The starting design was a 66-residue minibinder modelled against the surface of 6,7-dimethyl-8-ribityllumazine synthase, an enzyme of riboflavin biosynthesis. Every structure and binding effect described here was computed rather than measured.

Target sequence: MEHFEKGVVTKAGLNGTGLRVLIVHTRWNLPVVEALVKGTVNTLQAHGVEATNIVIKDVPGAYELPFASQSLLQSAKVPFDACISIGVLIKGSTMHFEYIADATSQGLMRVGLDTRIPVIFGVLTCLTEDQAFERAGLGRGPSKGHNHGEDWAQAAIEMALLNRG

Starting binder sequence: DLNALLARSPNDRAIYQAASEAGFLIRYDAEGDPPSVELRYVGPDDPESLAAAREFLRRLREYLEQ

This is the structural model for those sequences.
């Protein structure tokens, strides 16, 4: 009555209980951004992060994400365990898109290293508006696409737990 | 006011899950005085989705007013 055990890659359930999470999001492409925030918040809560431990702030655009994230993390009266910085950039006809995306990516990396609080890079860089909608789970196709905020929430919890030891 | 009623149950995960399924973001501001909540529809805009969203709001209000 012996059975071969099936090889399964199993990740232990992430337990976000007691974690405080900062979300900083942009106001450009707001319908997409707010759907991403919804996916992020719902997933955080599904892993035990209480709503009263999730702080959501908004900023004008992606270029403001590094400064706002650092300022809010450093001024918090009750420390955050992770930050999720959310934005949506859609490619235009100029180099502005690439410049902002690069500056934001490097800036947010620096914030995490300097504050020693994990900062999740939640910035979508899309070629079209339809791509942005699809990556927020608002696609017109049968599946509606995948809400990437779910991935960012899971990464935030994992990194917060790693940082705690 | 629905937002004010919702603010009285800020950590009710069943409400948050149902809201998410109906296409709503519940935006909680813990640092306000008083703390506040804002309910925003962020789901699809087809007629069936919007009708479901309206029905969710009606049921949520009834639930919170009990």
């Amino acid at each position: 009555m012996e059975h071969f055990e099936k090889g399964v890659v199993t990740k232990a359930g992430l337990n976000g209980t007691g974690l405080r999470v900062l979300i900083v999001h942009t106001r450009w492409n707001l319908p997409v951004v707010e759907a991403l925030v919804k996916g992020t918040v719902n997933t955080l809560q599904a892993h035990g992060v209480e709503a009263t431990n999730i702080v959501i702030k908004d900023v004008p655009g992606a270029y403001e994400l590094p400064f706002a994230s650092q300022s809010l993390l450093q001024s918090a009266k009750v420390p955050f365990d992770a930050c999720i910085s959310i934005g949506v950039l859609i490619k235009g006809s100029t180099m502005h898109f690439e410049y902002i995306a690069d500056a934001t990516s490097q800036g947010l990396m620096r914030v995490g290293l300097d504050t020693r609080i994990p900062v999740i890079f939640g910035v979508l860089t899309c070629l079209t508006e339809d791509q942005a909608f699809e990556r927020a789970g608002l696609g017109r196709g049968p599946s509606k696409g995948h809400n990437h905020g779910e991935d960012w929430a899971q990464a935030a919890i994992e990194m917060a737990l790693l940082n705690r030891g | 006011d629905l937002n004010a009623l919702l603010a009285r149950s800020p950590n009710d995960r069943a409400i948050y899950q149902a809201a998410s399924e109906a296409g709503f973001l519940i935006r909680y501001d813990a640092e306000g005085d008083p703390p506040s909540v804002e309910l925003r529809y962020v789901g699809p805009d087809d007629p069936e989705s919007l009708a479901a969203a309206r029905e969710f709001l009606r049921r949520l209000r009834e639930y919170l007013e009990q």

The binder lay across a target helix running from E34 to Q45. Its L25 and V42 packed around target K38, its R40 formed a salt bridge with target E34, and its Y16 and S20 met the helix further along. To one side, binder P10 and N11 engaged the target loop around T52, while binder R27 and E31 reached the target's strands.

## Candidate 1: R13→H

The edit R13→H changed an arginine in the binder's second helix that rested against target G48. Predicted binding was far weaker, and the starting design remained the baseline. No reliable pose emerged, but histidine may have been too short and rigid to reach the target as arginine did.

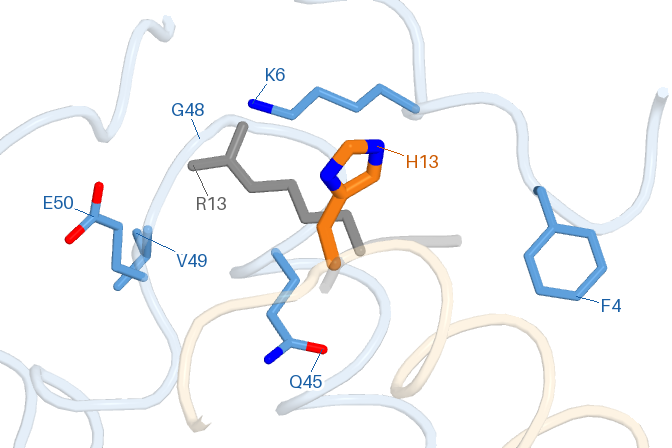
R13→H near target Q45, G48 and E50, with the old side chain in gray, the new one in orange and target residues in blue. The close-ups each come from a single predicted structure, whose polar contacts are dashed; the description keeps to bonds found in a majority of the models.

## Candidate 2: R40→T

On the binder's second strand, R40→T replaced the salt-bridge partner of target E34. The candidate underperformed in silico and was dropped. Its contacts were uncertain, although a short, neutral threonine could not have preserved the charge pair, which probably explained the loss.

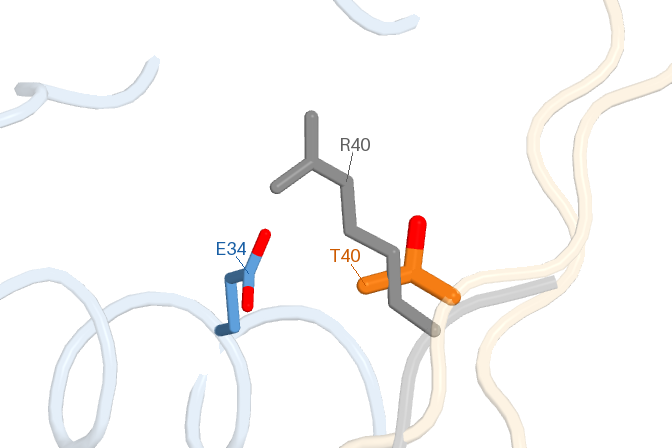
R40→T beside target E34.

## Candidate 3: V42→K

Binder V42, a loop residue nestled against target E34, A35 and K38, received the edit V42→K. This was predicted to be highly damaging, and the complex could not be modelled with confidence. Lysine likely crowded a site suited to a compact side chain and brought a positive charge close to target K38.

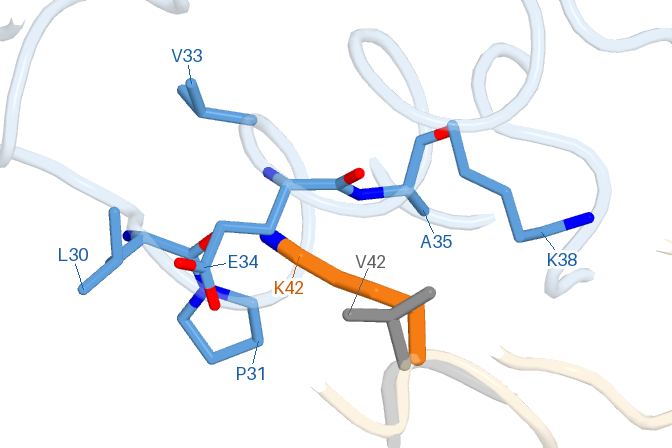
V42→K laid onto the baseline pose, near target E34, A35 and K38.

## Candidate 4: N11→E and R13→N

This candidate combined N11→E with R13→N. The binder's loop residue N11 had hydrogen-bonded to target E50 and T52 and to the backbone of A51 and T52, while its helical R13 lay against target G48. Predicted affinity was much lower, with no dependable binding mode. Glutamate lacks asparagine's hydrogen-bond donor and may have repelled target E50, but its effect could not be separated from that of shortening R13.

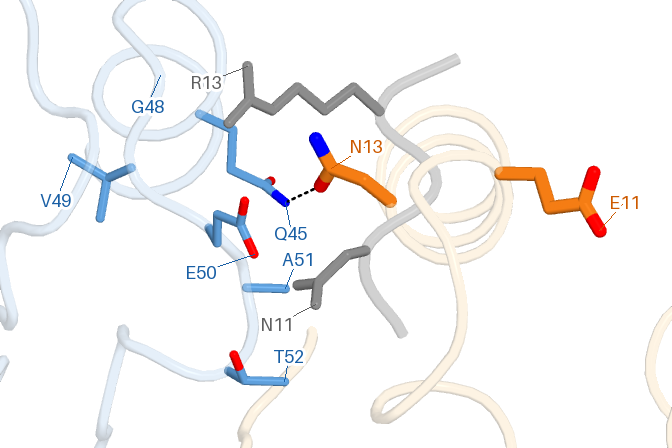
N11→E and R13→N near target G48, E50, A51 and T52.

## Candidate 5: E31→L

The edit E31→L removed a binder loop carboxylate that had paired with target K57. It was predicted to be deleterious, and the baseline stood. The leucine could not be placed reliably, but a nonpolar side chain was presumably a poor exchange for the salt bridge.

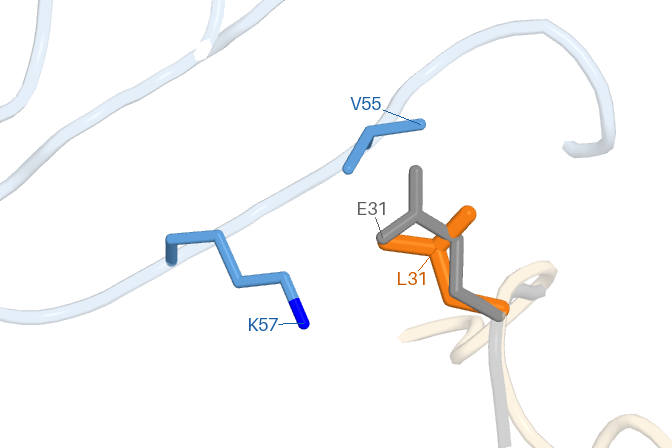
E31→L alongside target V55 and K57.

## Candidate 6: A30→R

In the same binder loop, A30→R enlarged a residue that only grazed target T52. The candidate underperformed by a wide margin in silico. With no trustworthy pose, the cause remained open; there may have been too little room for a long, charged side chain.

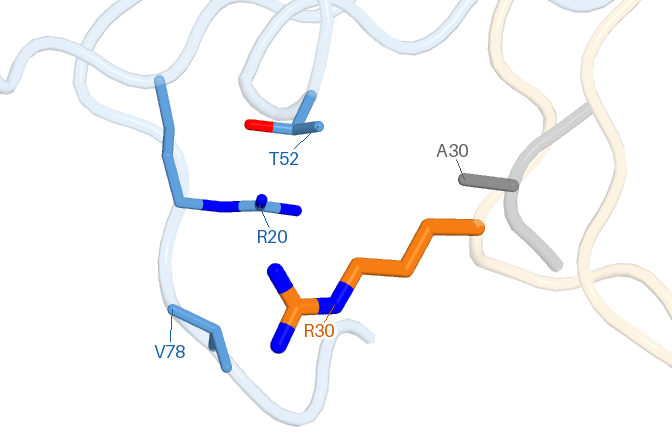
A30→R with target R20, T52 and V78.

## Candidate 7: R27→M

On the binder's first strand, R27→M replaced an arginine that hydrogen-bonded to target H25 and leaned on target I56. Much weaker binding was predicted, and the binder's position became uncertain. Methionine keeps a long, flexible chain but lacks the guanidinium group, suggesting that the polar tip mattered here.

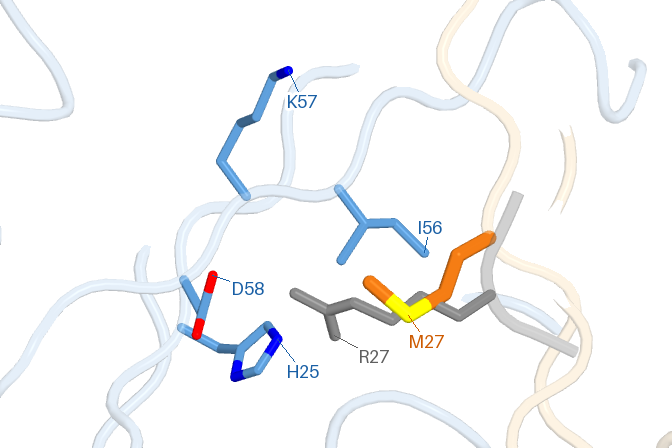
R27→M near target H25, I56, K57 and D58.

## Candidate 8: F24→D

The edit F24→D altered a first-strand binder residue in only marginal contact with target K38. It was predicted to be severely deleterious and gave no credible complex. So faint a contact did not explain the result. The ring may have supported the binder's own fold, a role ill suited to aspartate, which is charged and a poor strand former.

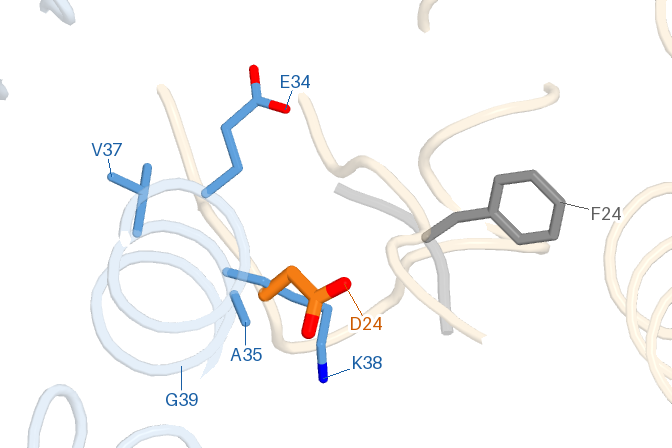
F24→D superimposed on the baseline pose, with target E34, V37 and K38.

## Candidate 9: V42→M

With V42→M, the binder loop residue touching target E34, A35 and K38 became longer but stayed nonpolar. Predicted affinity was far lower, and the new contacts could not be assigned. Since methionine and lysine both fared badly, length or the loss of valine's branched shape seemed a better explanation than charge alone.

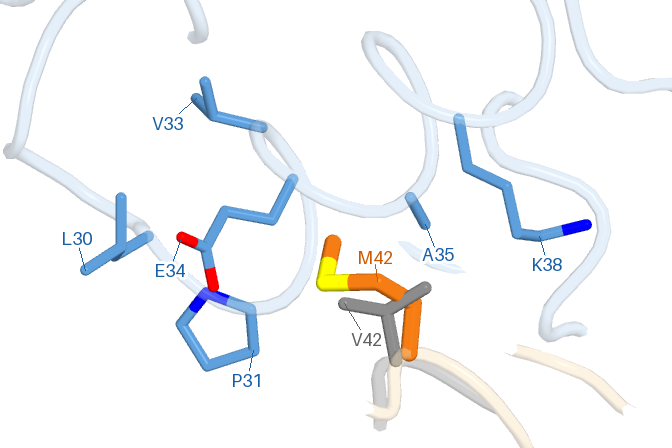
V42→M placed on the baseline pose, near target E34, A35 and K38.

## Candidate 10: L25→I

Binder L25, on the first strand, packed against target V37 and K38, and L25→I exchanged it for its isomer. The edit was predicted to be strongly damaging, leaving no well-defined pose. Moving the branch point toward the backbone may have spoiled the fit, which would mean that hydrophobicity alone was insufficient.

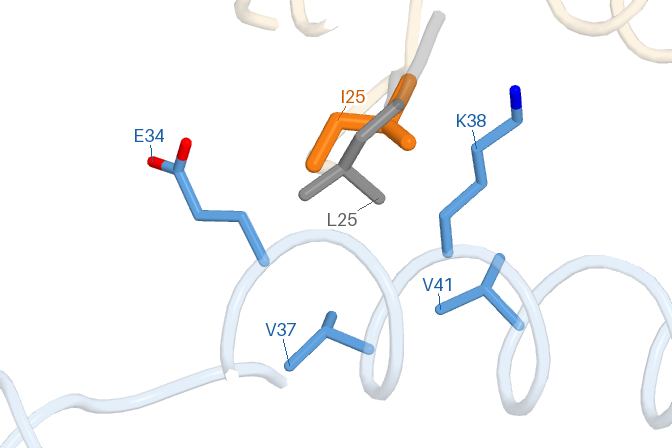
L25→I facing target V37, K38 and V41.

## Candidate 11: S20→R and R40→Y

The edits S20→R and R40→Y came together. In the binder's second helix, S20 had hydrogen-bonded to target K38 and touched target N42, while its strand residue R40 paired with target E34. The candidate heavily underperformed the baseline in silico and could not be positioned confidently. Arginine may have crowded or repelled target K38, and tyrosine could not retain the salt bridge, but the share of each was unknown.

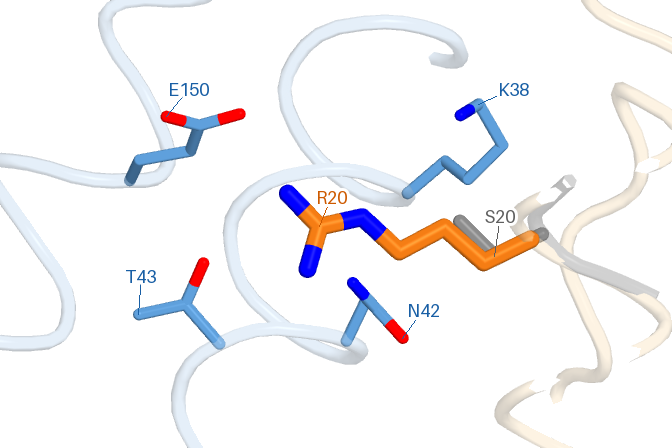
S20→R overlaid on the baseline pose, near target K38 and N42.

## Candidate 12: L25→F and P44→L

Here L25→F changed the binder strand residue lying against target V37 and K38, and P44→L changed a binder loop residue touching target K144. The pair was predicted to be advantageous, and the candidate became the baseline.

Binder F25 kept both contacts and also reached target I56, while L44 met target L138 as well as K144. Elsewhere, binder Y28 gained contact with target A51 and binder E31 with target V55, although the hydrogen bond from the S20 side chain to target K38 was lost. Broader nonpolar packing probably accounted for the gain, but neither edit was tested alone.

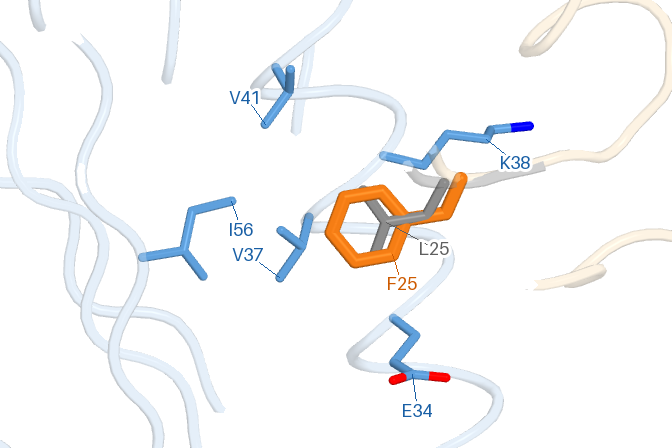
L25→F among target V37, K38, V41 and I56.

## Candidate 13: F24→W

The edit F24→W enlarged the ring on the binder's first strand that brushed target K38. Predicted binding was stronger, so W24 was carried forward with F25 and L44. Tryptophan likewise scarcely met K38, leaving the gain unexplained by contacts. Taken with the aspartate result, it suggested that a large aromatic residue helped organize the binder itself.

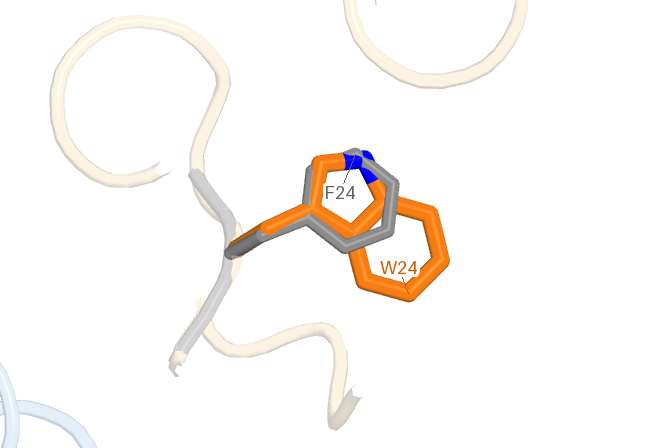
F24→W, with no target residue close enough to be drawn.

## Candidate 14: V37→A

On the second strand, V37→A trimmed the binder's own V37, which made no persistent contact with the target. The edit was predicted to be beneficial and joined the baseline. Alanine also stayed clear of the target, but binder R27 gained a salt bridge with target E34. The smaller residue may have let the binder's strands settle differently, acting on the interface indirectly.

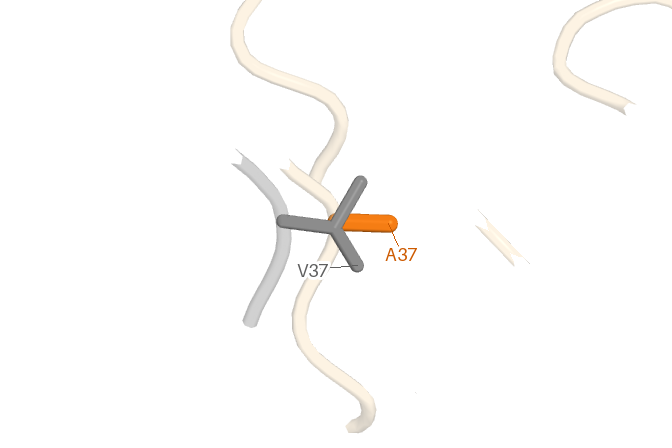
Binder V37→A, with no target residue within drawing distance.

## Candidate 15: W24→Q

The edit W24→Q put a polar amide in place of the binder's first-strand tryptophan, which lightly touched target K38. Predicted affinity was sharply lower, and W24 was retained. No convincing pose was obtained, but the outcome fitted the proposed structural role, since both nonaromatic, polar residues tried here fared poorly.

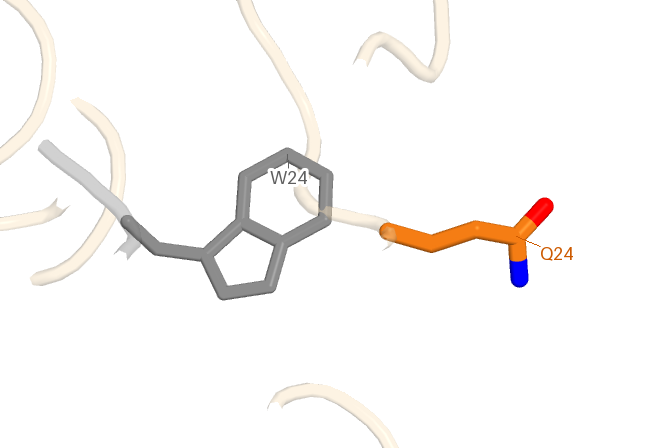
W24→Q laid onto the baseline pose, with no target residue near enough to show.

## Candidate 16: Q17→E

In the binder's second helix, Q17→E altered a glutamine that hydrogen-bonded to target N42 in the baseline. The edit was predicted to be very damaging and was not kept. The binding mode was unresolved. Glutamate has nearly the same shape as glutamine, so the added charge or the lost hydrogen-bond donor was the likely cause.

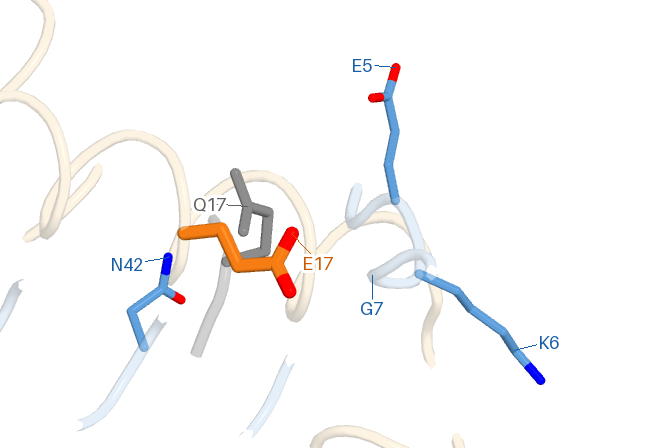
Q17→E set onto the baseline pose, near target E5, K6 and N42.

## The final design and the target's preferences

The best design overall was candidate 14, which carried F24→W, L25→F, V37→A and P44→L. It far outperformed the starting design in silico, and its interface was modelled with confidence.

Final binder sequence: DLNALLARSPNDRAIYQAASEAGWFIRYDAEGDPPSAELRYVGLDDPESLAAAREFLRRLREYLEQ

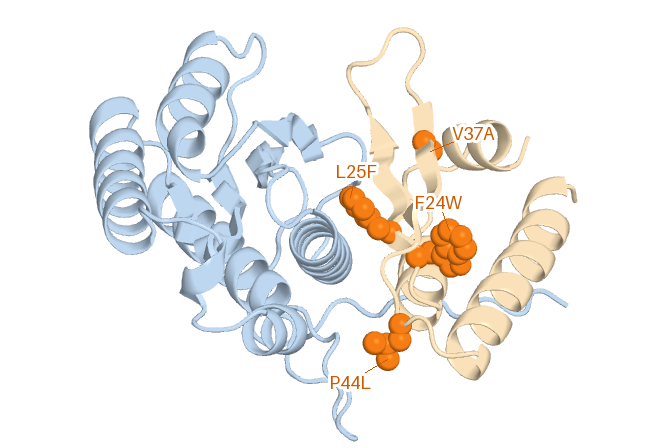
The final complex, with the target in pale blue, the binder in pale orange and side chains that differ from the start as orange spheres.

The predictions favor a binder that fits nonpolar side chains closely around the target helix at V37 and K38. This means a compact valine at binder position 42 and phenylalanine at 25, the latter supported only together with leucine at 44, which meets target L138 and K144. Around this patch they favor matched polar partners: binder R27 for target H25 and E34, R40 for target E34, E31 for target K57, and a neutral amide at 17 for target N42. Arginine is preferred at 13, where it finally hydrogen-bonded to the backbone of target Q45. Asparagine at 11 appears to suit the target loop at A51 and T52, although it was never changed alone. Behind the interface, the predictions favor a large aromatic residue at binder position 24 and alanine at 37.

They disfavor long side chains at binder position 42, isoleucine at 25, arginine at 30, polar residues at 24, an acid at 17, and any exchange that gives up the charged partners of target E34 and K57.